# Shaping a nanobody against a PaaI family thioesterase

The surface this nanobody covers on its target, a PaaI family thioesterase from Roseobacteraceae, is a stretch of beta strands with a short loop beside it. The strands mix small and hydrophobic side chains with polar and acidic ones, while the loop carries an arginine between two glycines.

Target sequence: MVGYRTEIDTQTGACLVMLELAPQHLNRNGLLHGGIVATLMDVVCGNTASQHFDAALHPPVVTVSLTLSYIAAARSGQVVASATATGGGASLAYVAGELVDGRGQILATATGVFKRIRG

Starting nanobody: DVQLQESGGGSVQAGGSLTLSCTASGLIFSIKAMGWYRQAPGKERELIATITRDDSTNYKDSVQGRFIITRDNTGDNTKSTVTLQMNRLKPEDTAVYYCNTEGRLGFPDTWGQGTRVTVSS

Predicted structure:
């Protein structure tokens, strides 16, 4: 269990994913593990894509692609992921994301493409 | 959404002190940083001080050492309050001071209504 929390702005549907770093999130060098970063970014970008398709229904989505750039290391404290839709239509959404520490330092960025699931 | 409530301001003689306060409420975790801008008549609005959730601060050179921005440490997860202690005020500090919250990616910045500060010589 990663232990992140998700907050959603009830008016806009915009999403935050927050994680307080603990030892299970760190690699052998005591740095935030890249896999944990990928998880946070997939969650925040996916929720943002879902809201982009329909803020009221929050339809299910699948990740088509998620490209990450790892910019700075983190060892402790809170990290917060956020994202914004950059484009798309009825079936695909393009999303940009970032992960930031308590100092406001960017730890990672993401670009994602998500597909709305239809029966 | 984030809502701001500002207080403080007024008139003071050169060399005096004033304290500004700004309280953010609502979705406070969407806030990356809080701070103040100021705008003197006929000039562009300029950033003067910021503070992050981990109390990292940044100051414009013209106020460094005279202005102190601090964050409320009394703990209320529903609100975020910052104060700007303005010391050794000069006539060139005369301006309208605007509280600002810098939003995280996907979240808007929020501006206060402005607080007038007048420093007479």
């Amino acid at each position: 269990m990663v232990g992140y929390r998700t907050e959603i702005d009830t008016q806009t549907g915009a999403c935050l994913v927050m994680l307080e770093l603990a030892p299970q999130h760190l690699n052998r060098n005591g740095l935030l593990h890249g896999g944990i970063v990928a998880t946070l970014m997939d969650v925040v970008c996916g929720n943002t894509a879902s809201q982009h398709f329909d803020a009221a229904l929050h339809p299910p989505v699948v990740t088509v692609s998620l490209t990450l750039s790892y910019i700075a290391a983190a060892r402790s404290g809170q990290v917060v992921a956020s994202a914004t839709a950059t484009g798309g239509g009825a079936s695909l959404a393009y999303v940009a994301g970032e992960l930031v520490d308590g100092r406001g330092q960017i730890l990672a960025t993401a670009t994602g493409v998500f597909k709305r699931i239809r029966g | 959404d984030v809502q701001l409530q500002e207080s403080g301001g007024g008139s003071v003689q050169a060399g005096g002190s004033l304290t500004l306060s700004c309280t953010a409420s609502g979705l406070i975790f969407s806030i990356k940083a809080m701070g103040w801008y100021r705008q003197a008549p006929g000039k562009e609005r300029e950033l003067i001080a910021t503070i992050t959730r981990d109390d990292s601060t940044n100051y414009k050179d013209s106020v460094q050492g005279r202005f102190i921005i601090t964050r409320d440490n009394t703990g209320d997860n529903t609100k975020s309050t910052v104060t700007l202690q303005m010391n050794r005020l000069k006539p060139e500090d005369t301006a309208v001071y605007y509280c600002n919250t810098e939003g995280r990616l996907g979240f808007p910045d929020t501006w206060g209504q402005g607080t007038r500060v007048t420093v007479s010589s």

Residues are numbered sequentially along each chain, with no antibody numbering scheme. All structures and effects here are predictions from a structural model, plausible but untested by experiment.

Initially, all three of the nanobody's binding loops (CDRs) reach the target. In CDR1, Leu27, Phe29 and Lys32 rest against target Asp9, Met18 and Gly104, respectively. In CDR2, Thr52 and Asp54 meet the target's loop, and in CDR3, Arg104, Leu105 and Phe107 lie across its strands. Framework residue Asp1 makes a backbone hydrogen bond to target Asp9, with their negative charges close together.

Each variant is compared with the template, meaning the best design so far.

## 1. Asp54Arg

Problem: What does reversing a charge in CDR2 do?

Solution: Asp54Arg is computed to be strongly unfavorable. Asp54 lies against target Gly102 and Arg103 and hydrogen bonds to their backbones. The variant has no reliable binding pose, but a reasonable inference is that arginine disrupts this fit and repels target Arg103.

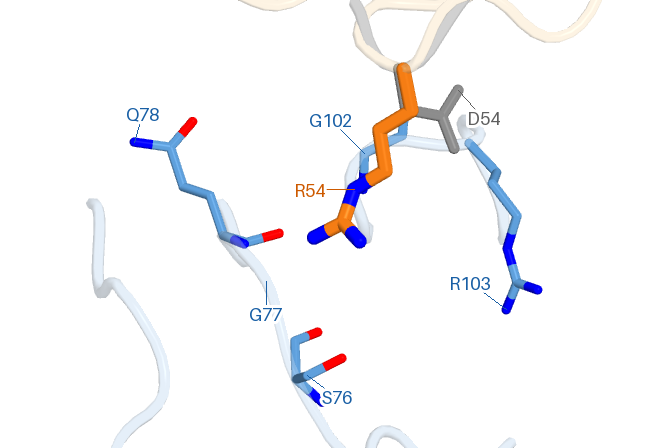
Asp54Arg overlaid on the template pose, with the old side chain gray, the new one orange, and target residues including Gly102 and Arg103 blue. In every panel, a dashed line is a polar contact in that particular model; the text counts only contacts that most of the models share.

## 2. Leu105Val

Problem: How does a shorter hydrophobic side chain fare in CDR3?

Solution: Leu105Val is computed to be unfavorable. Leu105 makes a backbone hydrogen bond to target Ser82 and nestles against Ser82, Ala83, Thr84, Gly97 and Glu98. Valine may be too short to cover that patch, though the model cannot place the variant with confidence.

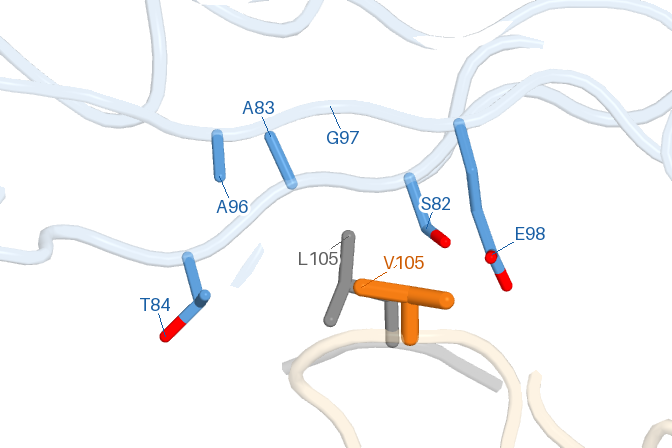
Leu105Val on the template pose, beside target Ser82, Thr84 and Glu98.

## 3. Gly106Glu

Problem: Can the neighboring glycine take an acidic side chain?

Solution: The computed effect of Gly106Glu is strongly unfavorable. Gly106 only grazes target Ala14, Ala83 and Thr84, and no dependable pose emerges with glutamate. Glycine may be needed because space is tight or because CDR3 relies on its backbone flexibility.

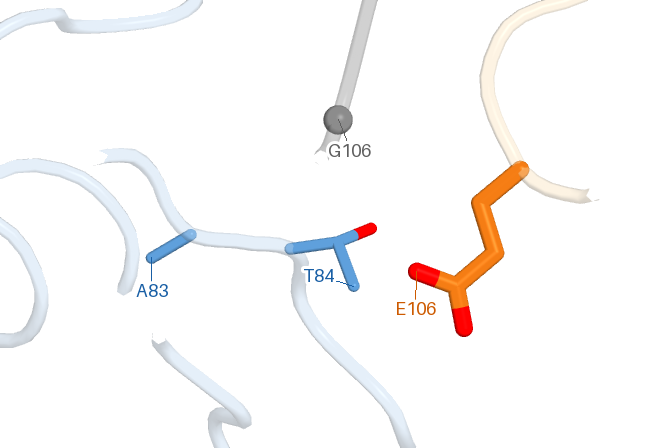
Gly106Glu on the template pose, with target Ala83 and Thr84.

## 4. Leu105Phe

Problem: Does an aromatic ring suit binder position 105?

Solution: Leu105Phe is computed to be highly unfavorable. Leucine's fit against target Ser82, Thr84 and their neighbors gives way to an uncertain pose. Phenylalanine is also hydrophobic, so its broad, rigid shape is the likelier obstacle.

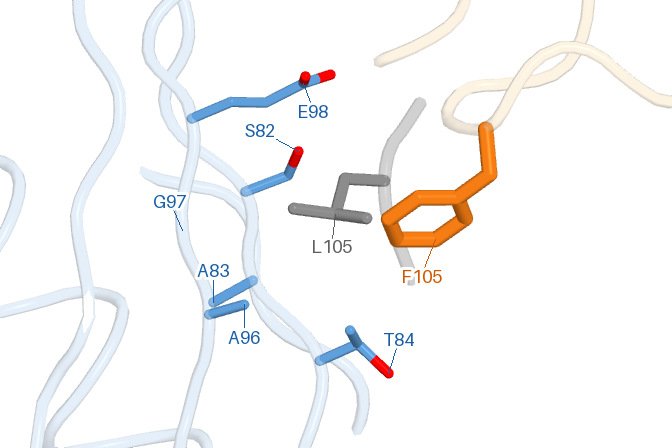
Leu105Phe superimposed on the template, near target Ser82, Thr84 and Glu98.

## 5. Arg53Gln

Problem: What happens when a CDR2 arginine becomes neutral but stays polar?

Solution: Arg53Gln comes out as unfavorable in the computation. Arg53 makes only glancing contact with target Gln78 and Gly102, and the glutamine variant cannot be positioned reliably. Such faint contacts do not explain the loss.

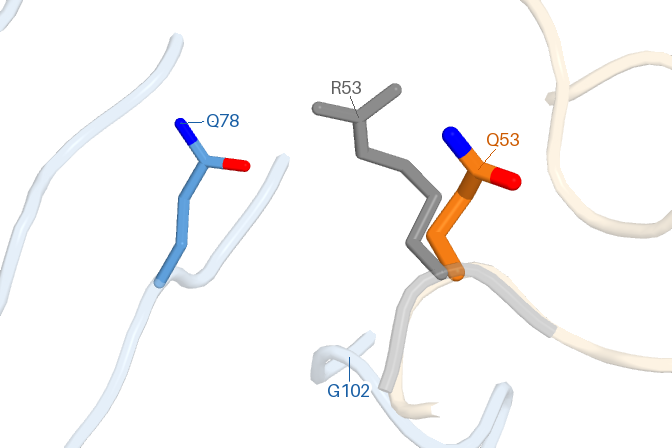
Arg53Gln on the template pose, with target Gln78 and Gly102.

## 6. Arg53Leu

Problem: What happens when that arginine becomes hydrophobic?

Solution: Arg53Leu is computed to be favorable, and this variant becomes the template. Leucine still brushes target Gly102 but no longer reaches Gln78. Over in CDR3, binder Arg104 gains contact with target Leu16. Since leucine itself touches so little, the benefit may be indirect, through a shift in how the nanobody sits.

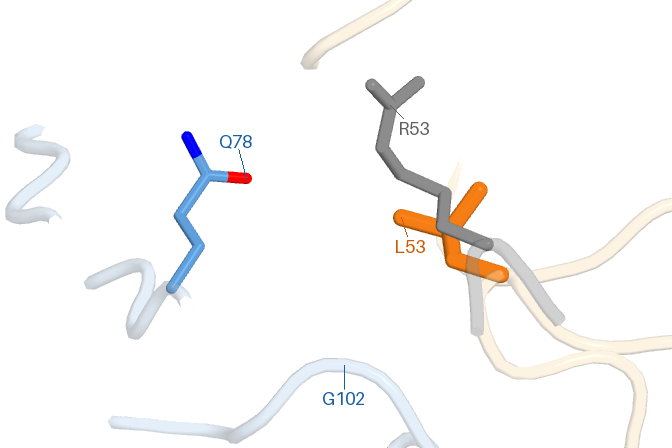
Arg53Leu beside target Gln78 and Gly102.

## 7. Leu105Arg

Problem: With Leu53 in place, does a positive charge suit binder position 105?

Solution: On this template, Leu105Arg is computed to be strongly unfavorable. Leucine's contacts include target Glu98, a plausible partner for arginine, yet the variant finds no convincing pose. The mutation puts a positive charge directly after binder Arg104, which might unsettle CDR3.

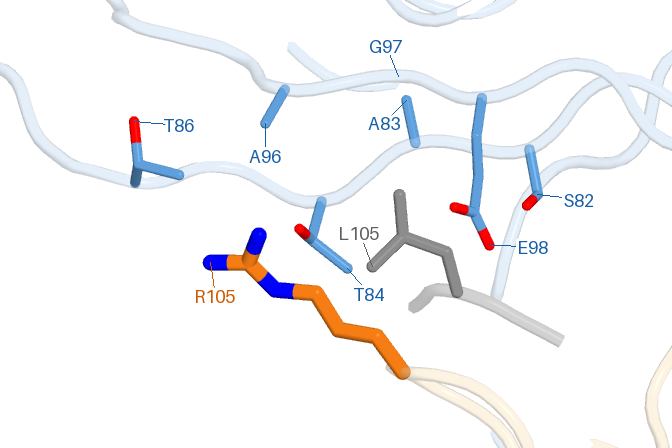
Leu105Arg with target Ser82, Thr84, Ala96 and Glu98.

## 8. Leu105Tyr

Problem: Can a ring bearing a hydroxyl replace the same leucine?

Solution: The computation rates Leu105Tyr as highly unfavorable. Leucine lies against target Ser82, Thr84 and Glu98, all potential hydrogen bond partners for tyrosine, but no trustworthy complex results. As with phenylalanine, the ring probably fits poorly.

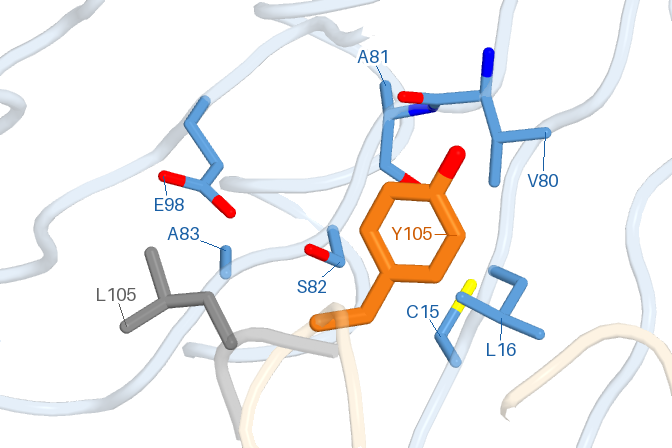
Leu105Tyr on the template pose, near target Leu16, Val80 and Ser82.

## 9. Ser56Ile

Problem: How does another hydrophobic residue affect CDR2?

Solution: Ser56Ile is computed to be strongly unfavorable. Ser56 just reaches target Arg103, and with isoleucine the binding geometry is uncertain. That light contact explains little, although a bulky, branched side chain could distort the CDR2 turn.

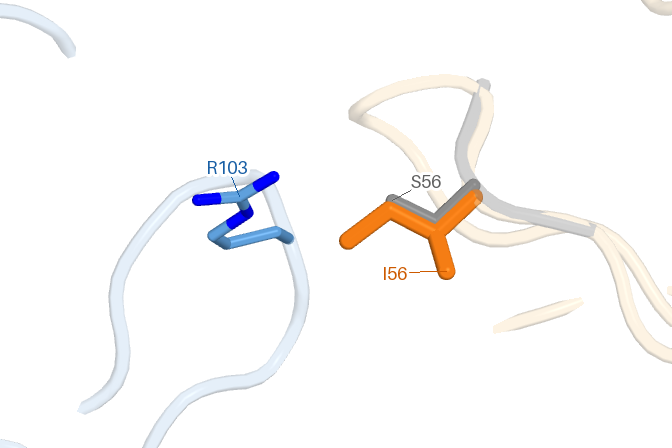
Ser56Ile superimposed on the template, beside target Arg103.

## 10. Ser30Tyr

Problem: What does a large aromatic side chain do in CDR1?

Solution: For Ser30Tyr, the computed result is highly unfavorable. Ser30 skims target Leu16. A ring could in principle cover that leucine, but the variant has no reliable pose, so there may be too little room.

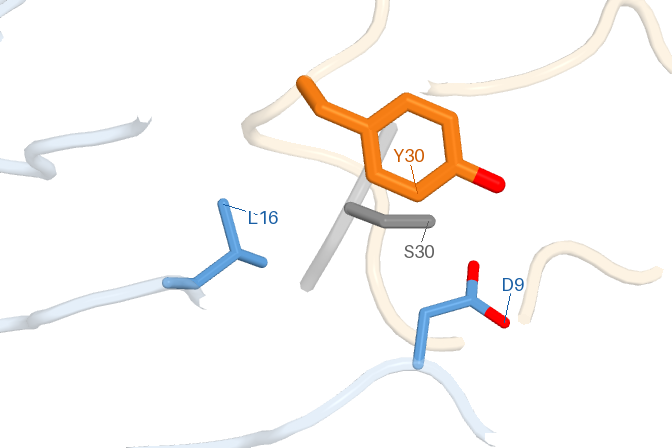
Ser30Tyr with target Asp9 and Leu16.

## 11. Gly106Gln

Problem: Can binder position 106 take an uncharged polar side chain?

Solution: Gly106Gln is computed to be strongly unfavorable. Glycine sits lightly against target Ala14, Ala83 and Thr84, whereas glutamine leaves the complex unresolved. Because glutamate also fares badly, size or backbone geometry is a likelier cause than charge.

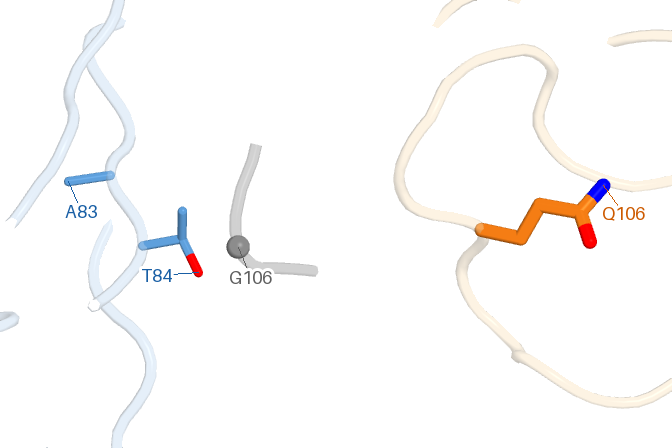
Gly106Gln on the template pose, with target Ala83 and Thr84.

## 12. Leu53His

Problem: How does histidine compare with leucine at binder position 53?

Solution: Leu53His is computed to be unfavorable by a wide margin. Leucine's slight touch on target Gly102 cannot account for this, and the variant's pose is uncertain. Leucine outperforms arginine, glutamine and histidine, which suggests a preference for a nonpolar side chain.

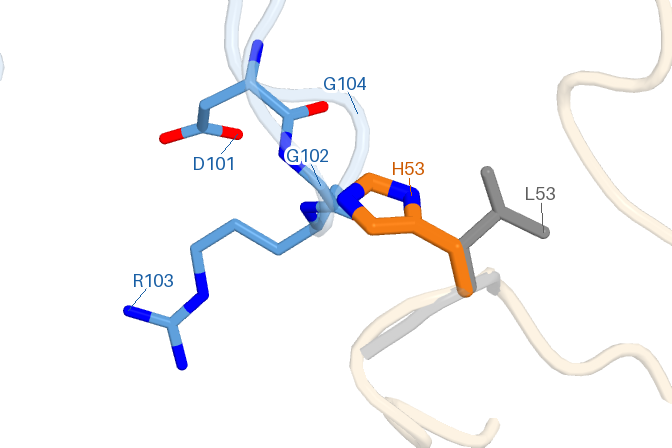
Leu53His on the template pose, beside target Asp101 through Gly104.

## 13. Leu105Thr

Problem: Does a small polar residue suit binder position 105?

Solution: The computed effect of Leu105Thr is strongly unfavorable. Leucine spans the target strands carrying Ser82 and Glu98, while threonine yields no dependable placement. It probably shares valine's lack of reach and offers even less hydrophobic surface.

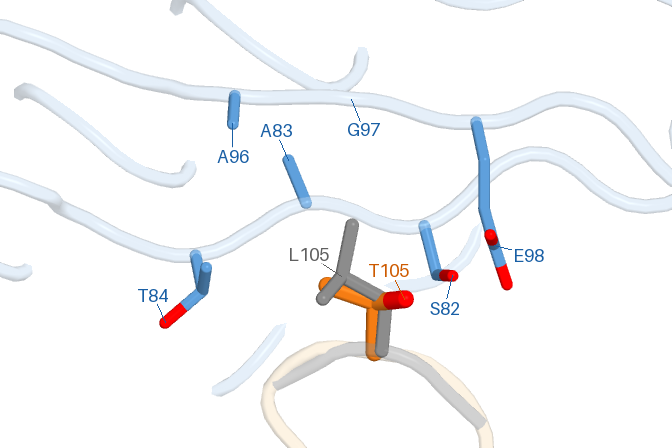
Leu105Thr superimposed on the template, near target Ser82, Thr84 and Glu98.

## 14. Arg104Phe

Problem: What follows from trading the CDR3 arginine for an aromatic ring?

Solution: Arg104Phe is computed to be favorable and joins Leu53 in the template. Arginine rests on target Leu16 and Val80, and phenylalanine keeps both while adding Val100. These side chains form a hydrophobic patch, which likely suits a nonpolar ring better than a charged group.

Elsewhere, binder Phe29 moves from target Met18 to Asp9. Binder Asp1 loses its backbone hydrogen bond to target Asp9, but also escapes that residue's like charge.

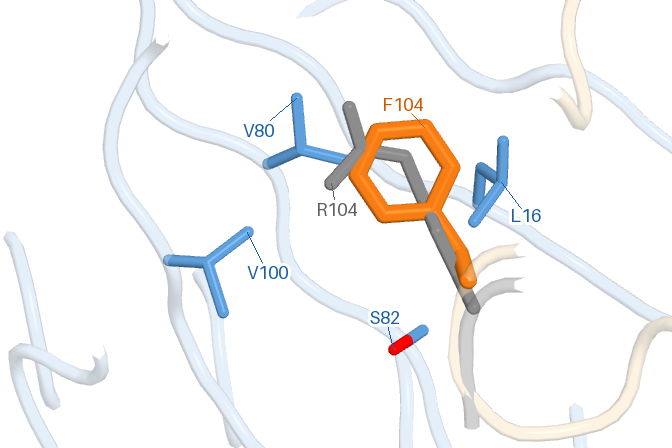
Arg104Phe with target Leu16, Val80, Ser82 and Val100.

## 15. Lys32Tyr

Problem: Can an aromatic residue replace the lysine in CDR1?

Solution: Lys32Tyr is computed to be highly unfavorable. Lys32 leans on target Gly104, and the tyrosine variant cannot be placed reliably. A slender, flexible chain may fit beside the target's loop where a ring cannot.

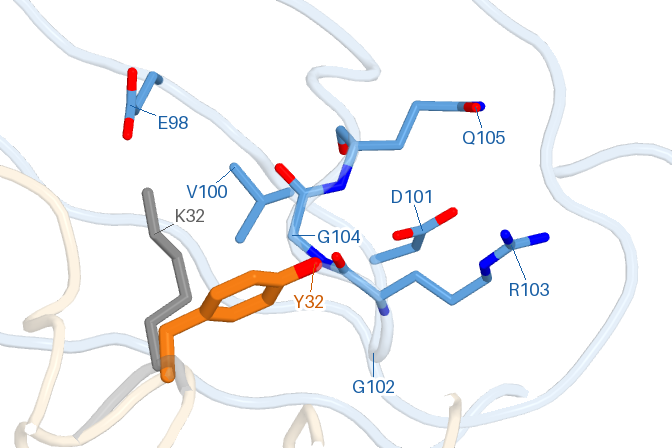
Lys32Tyr on the template pose, near target Glu98, Val100 and Gly104.

## 16. Lys32Arg

Problem: What if that lysine changes but its charge stays?

Solution: Lys32Arg, too, is computed to be strongly unfavorable. Lysine's contact with target Gly104 again gives way to an uncertain pose. Positive charge alone appears insufficient, and both replacements may simply be too broad at the tip.

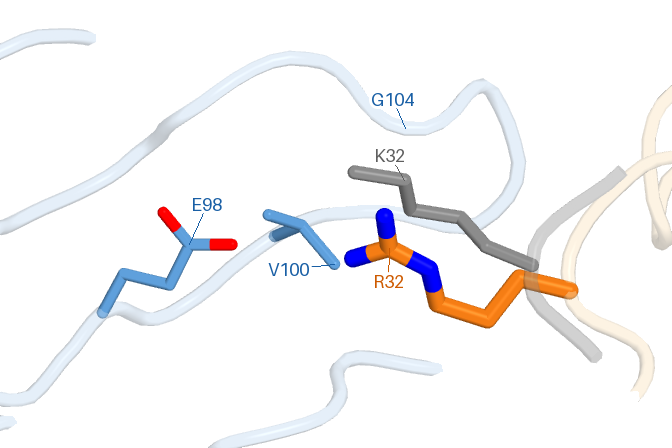
Lys32Arg on the template pose, with target Glu98, Val100 and Gly104.

## 17. Leu105Arg

Problem: How does arginine fare at binder position 105 when the template carries Phe104?

Solution: Here Leu105Arg is computed to be favorable, and it is carried forward. Arginine keeps the backbone hydrogen bond to target Ser82 and the contacts with Ser82, Ala83, Thr84 and Glu98, while exchanging Gly97 for Ala96. It adds hydrogen bonds to target Thr84 and the Ala96 backbone, plus a salt bridge with Glu98. Binder Phe29 loses its contact with target Asp9.

This variant differs from variant 7 only at binder position 104, so the mutation's effect depends on its neighbor. Phe104 may anchor CDR3, or remove repulsion between adjacent arginines, letting Arg105 reach its polar partners.

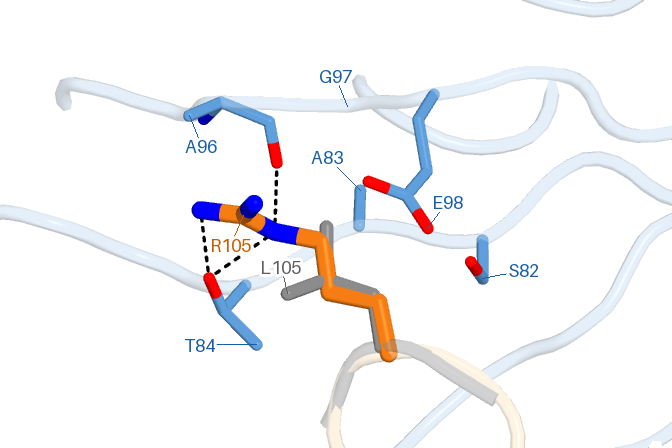
Leu105Arg beside target Ser82, Thr84, Ala96 and Glu98.

## 18. Ser30Asp

Problem: Does a small acidic residue suit CDR1?

Solution: Ser30Asp is computed to be strongly unfavorable, so the template stands. Serine lightly touches target Leu16, and aspartate gives no convincing pose. A charge beside that hydrophobic residue may be costly and, like tyrosine, aspartate needs more room than serine.

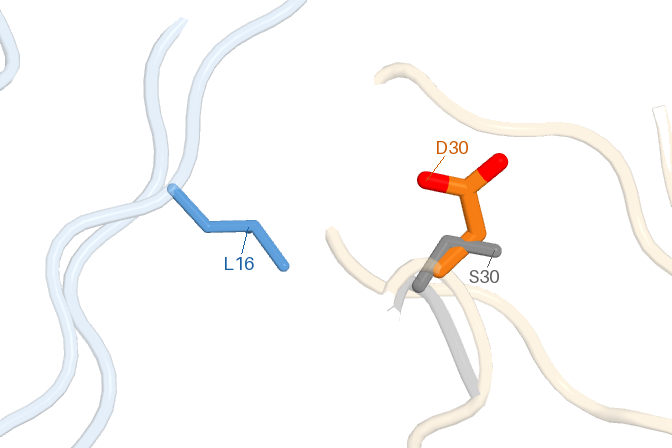
Ser30Asp superimposed on the template, beside target Leu16.

## The resulting design

The best design is Arg53Leu + Arg104Phe + Leu105Arg, which is computed to be far more favorable than the start and has a confidently predicted interface.

Final nanobody: DVQLQESGGGSVQAGGSLTLSCTASGLIFSIKAMGWYRQAPGKERELIATITLDDSTNYKDSVQGRFIITRDNTGDNTKSTVTLQMNRLKPEDTAVYYCNTEGFRGFPDTWGQGTRVTVSS

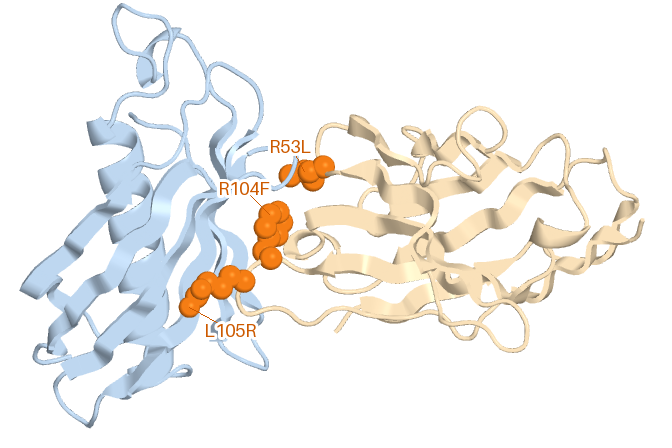
The whole final complex, with the target pale blue, the binder pale orange, and the side chains that differ from the start as orange spheres.

## What this target wants

On the strands, the predictions favor a CDR3 that matches hydrophobic and polar patches side by side. Binder Phe104 supplies a nonpolar ring for target Leu16, Val80 and Val100, and binder Phe107 covers target Ala14, Cys15 and Leu16. Between them, the long, positive Arg105 bonds with target Ser82, Thr84, Ala96 and Glu98. Arginine is favored there only alongside Phe104. Next to Arg104, leucine beats every alternative tried, so a rejected mutation can deserve another look once its neighbor changes.

At the target's loop, the predictions favor backbone hydrogen bonding. In the final model, binder Thr52, the nonpolar Leu53 and the acidic Asp54 all bond to the backbone of target Gly102, while Thr52, Asp54 and Ser56 rest against target Arg103. Binder Lys32 meets target Gly104. Back on the strands, binder Leu27 contacts target Asp9, and binder Phe29 contacts target Glu7 and Leu16. Like Thr52 and Phe107, these two binder residues are untested by mutation.

The predictions argue against reversing the charge of Asp54, putting polar residues at binder position 53, or broadening Lys32. Rings and short branched side chains are disfavored at binder position 105, at least beside Arg104. They also favor keeping Ser30, Ser56 and Gly106 small: each makes only light contact when tested, yet every larger replacement tried is computed to be strongly unfavorable.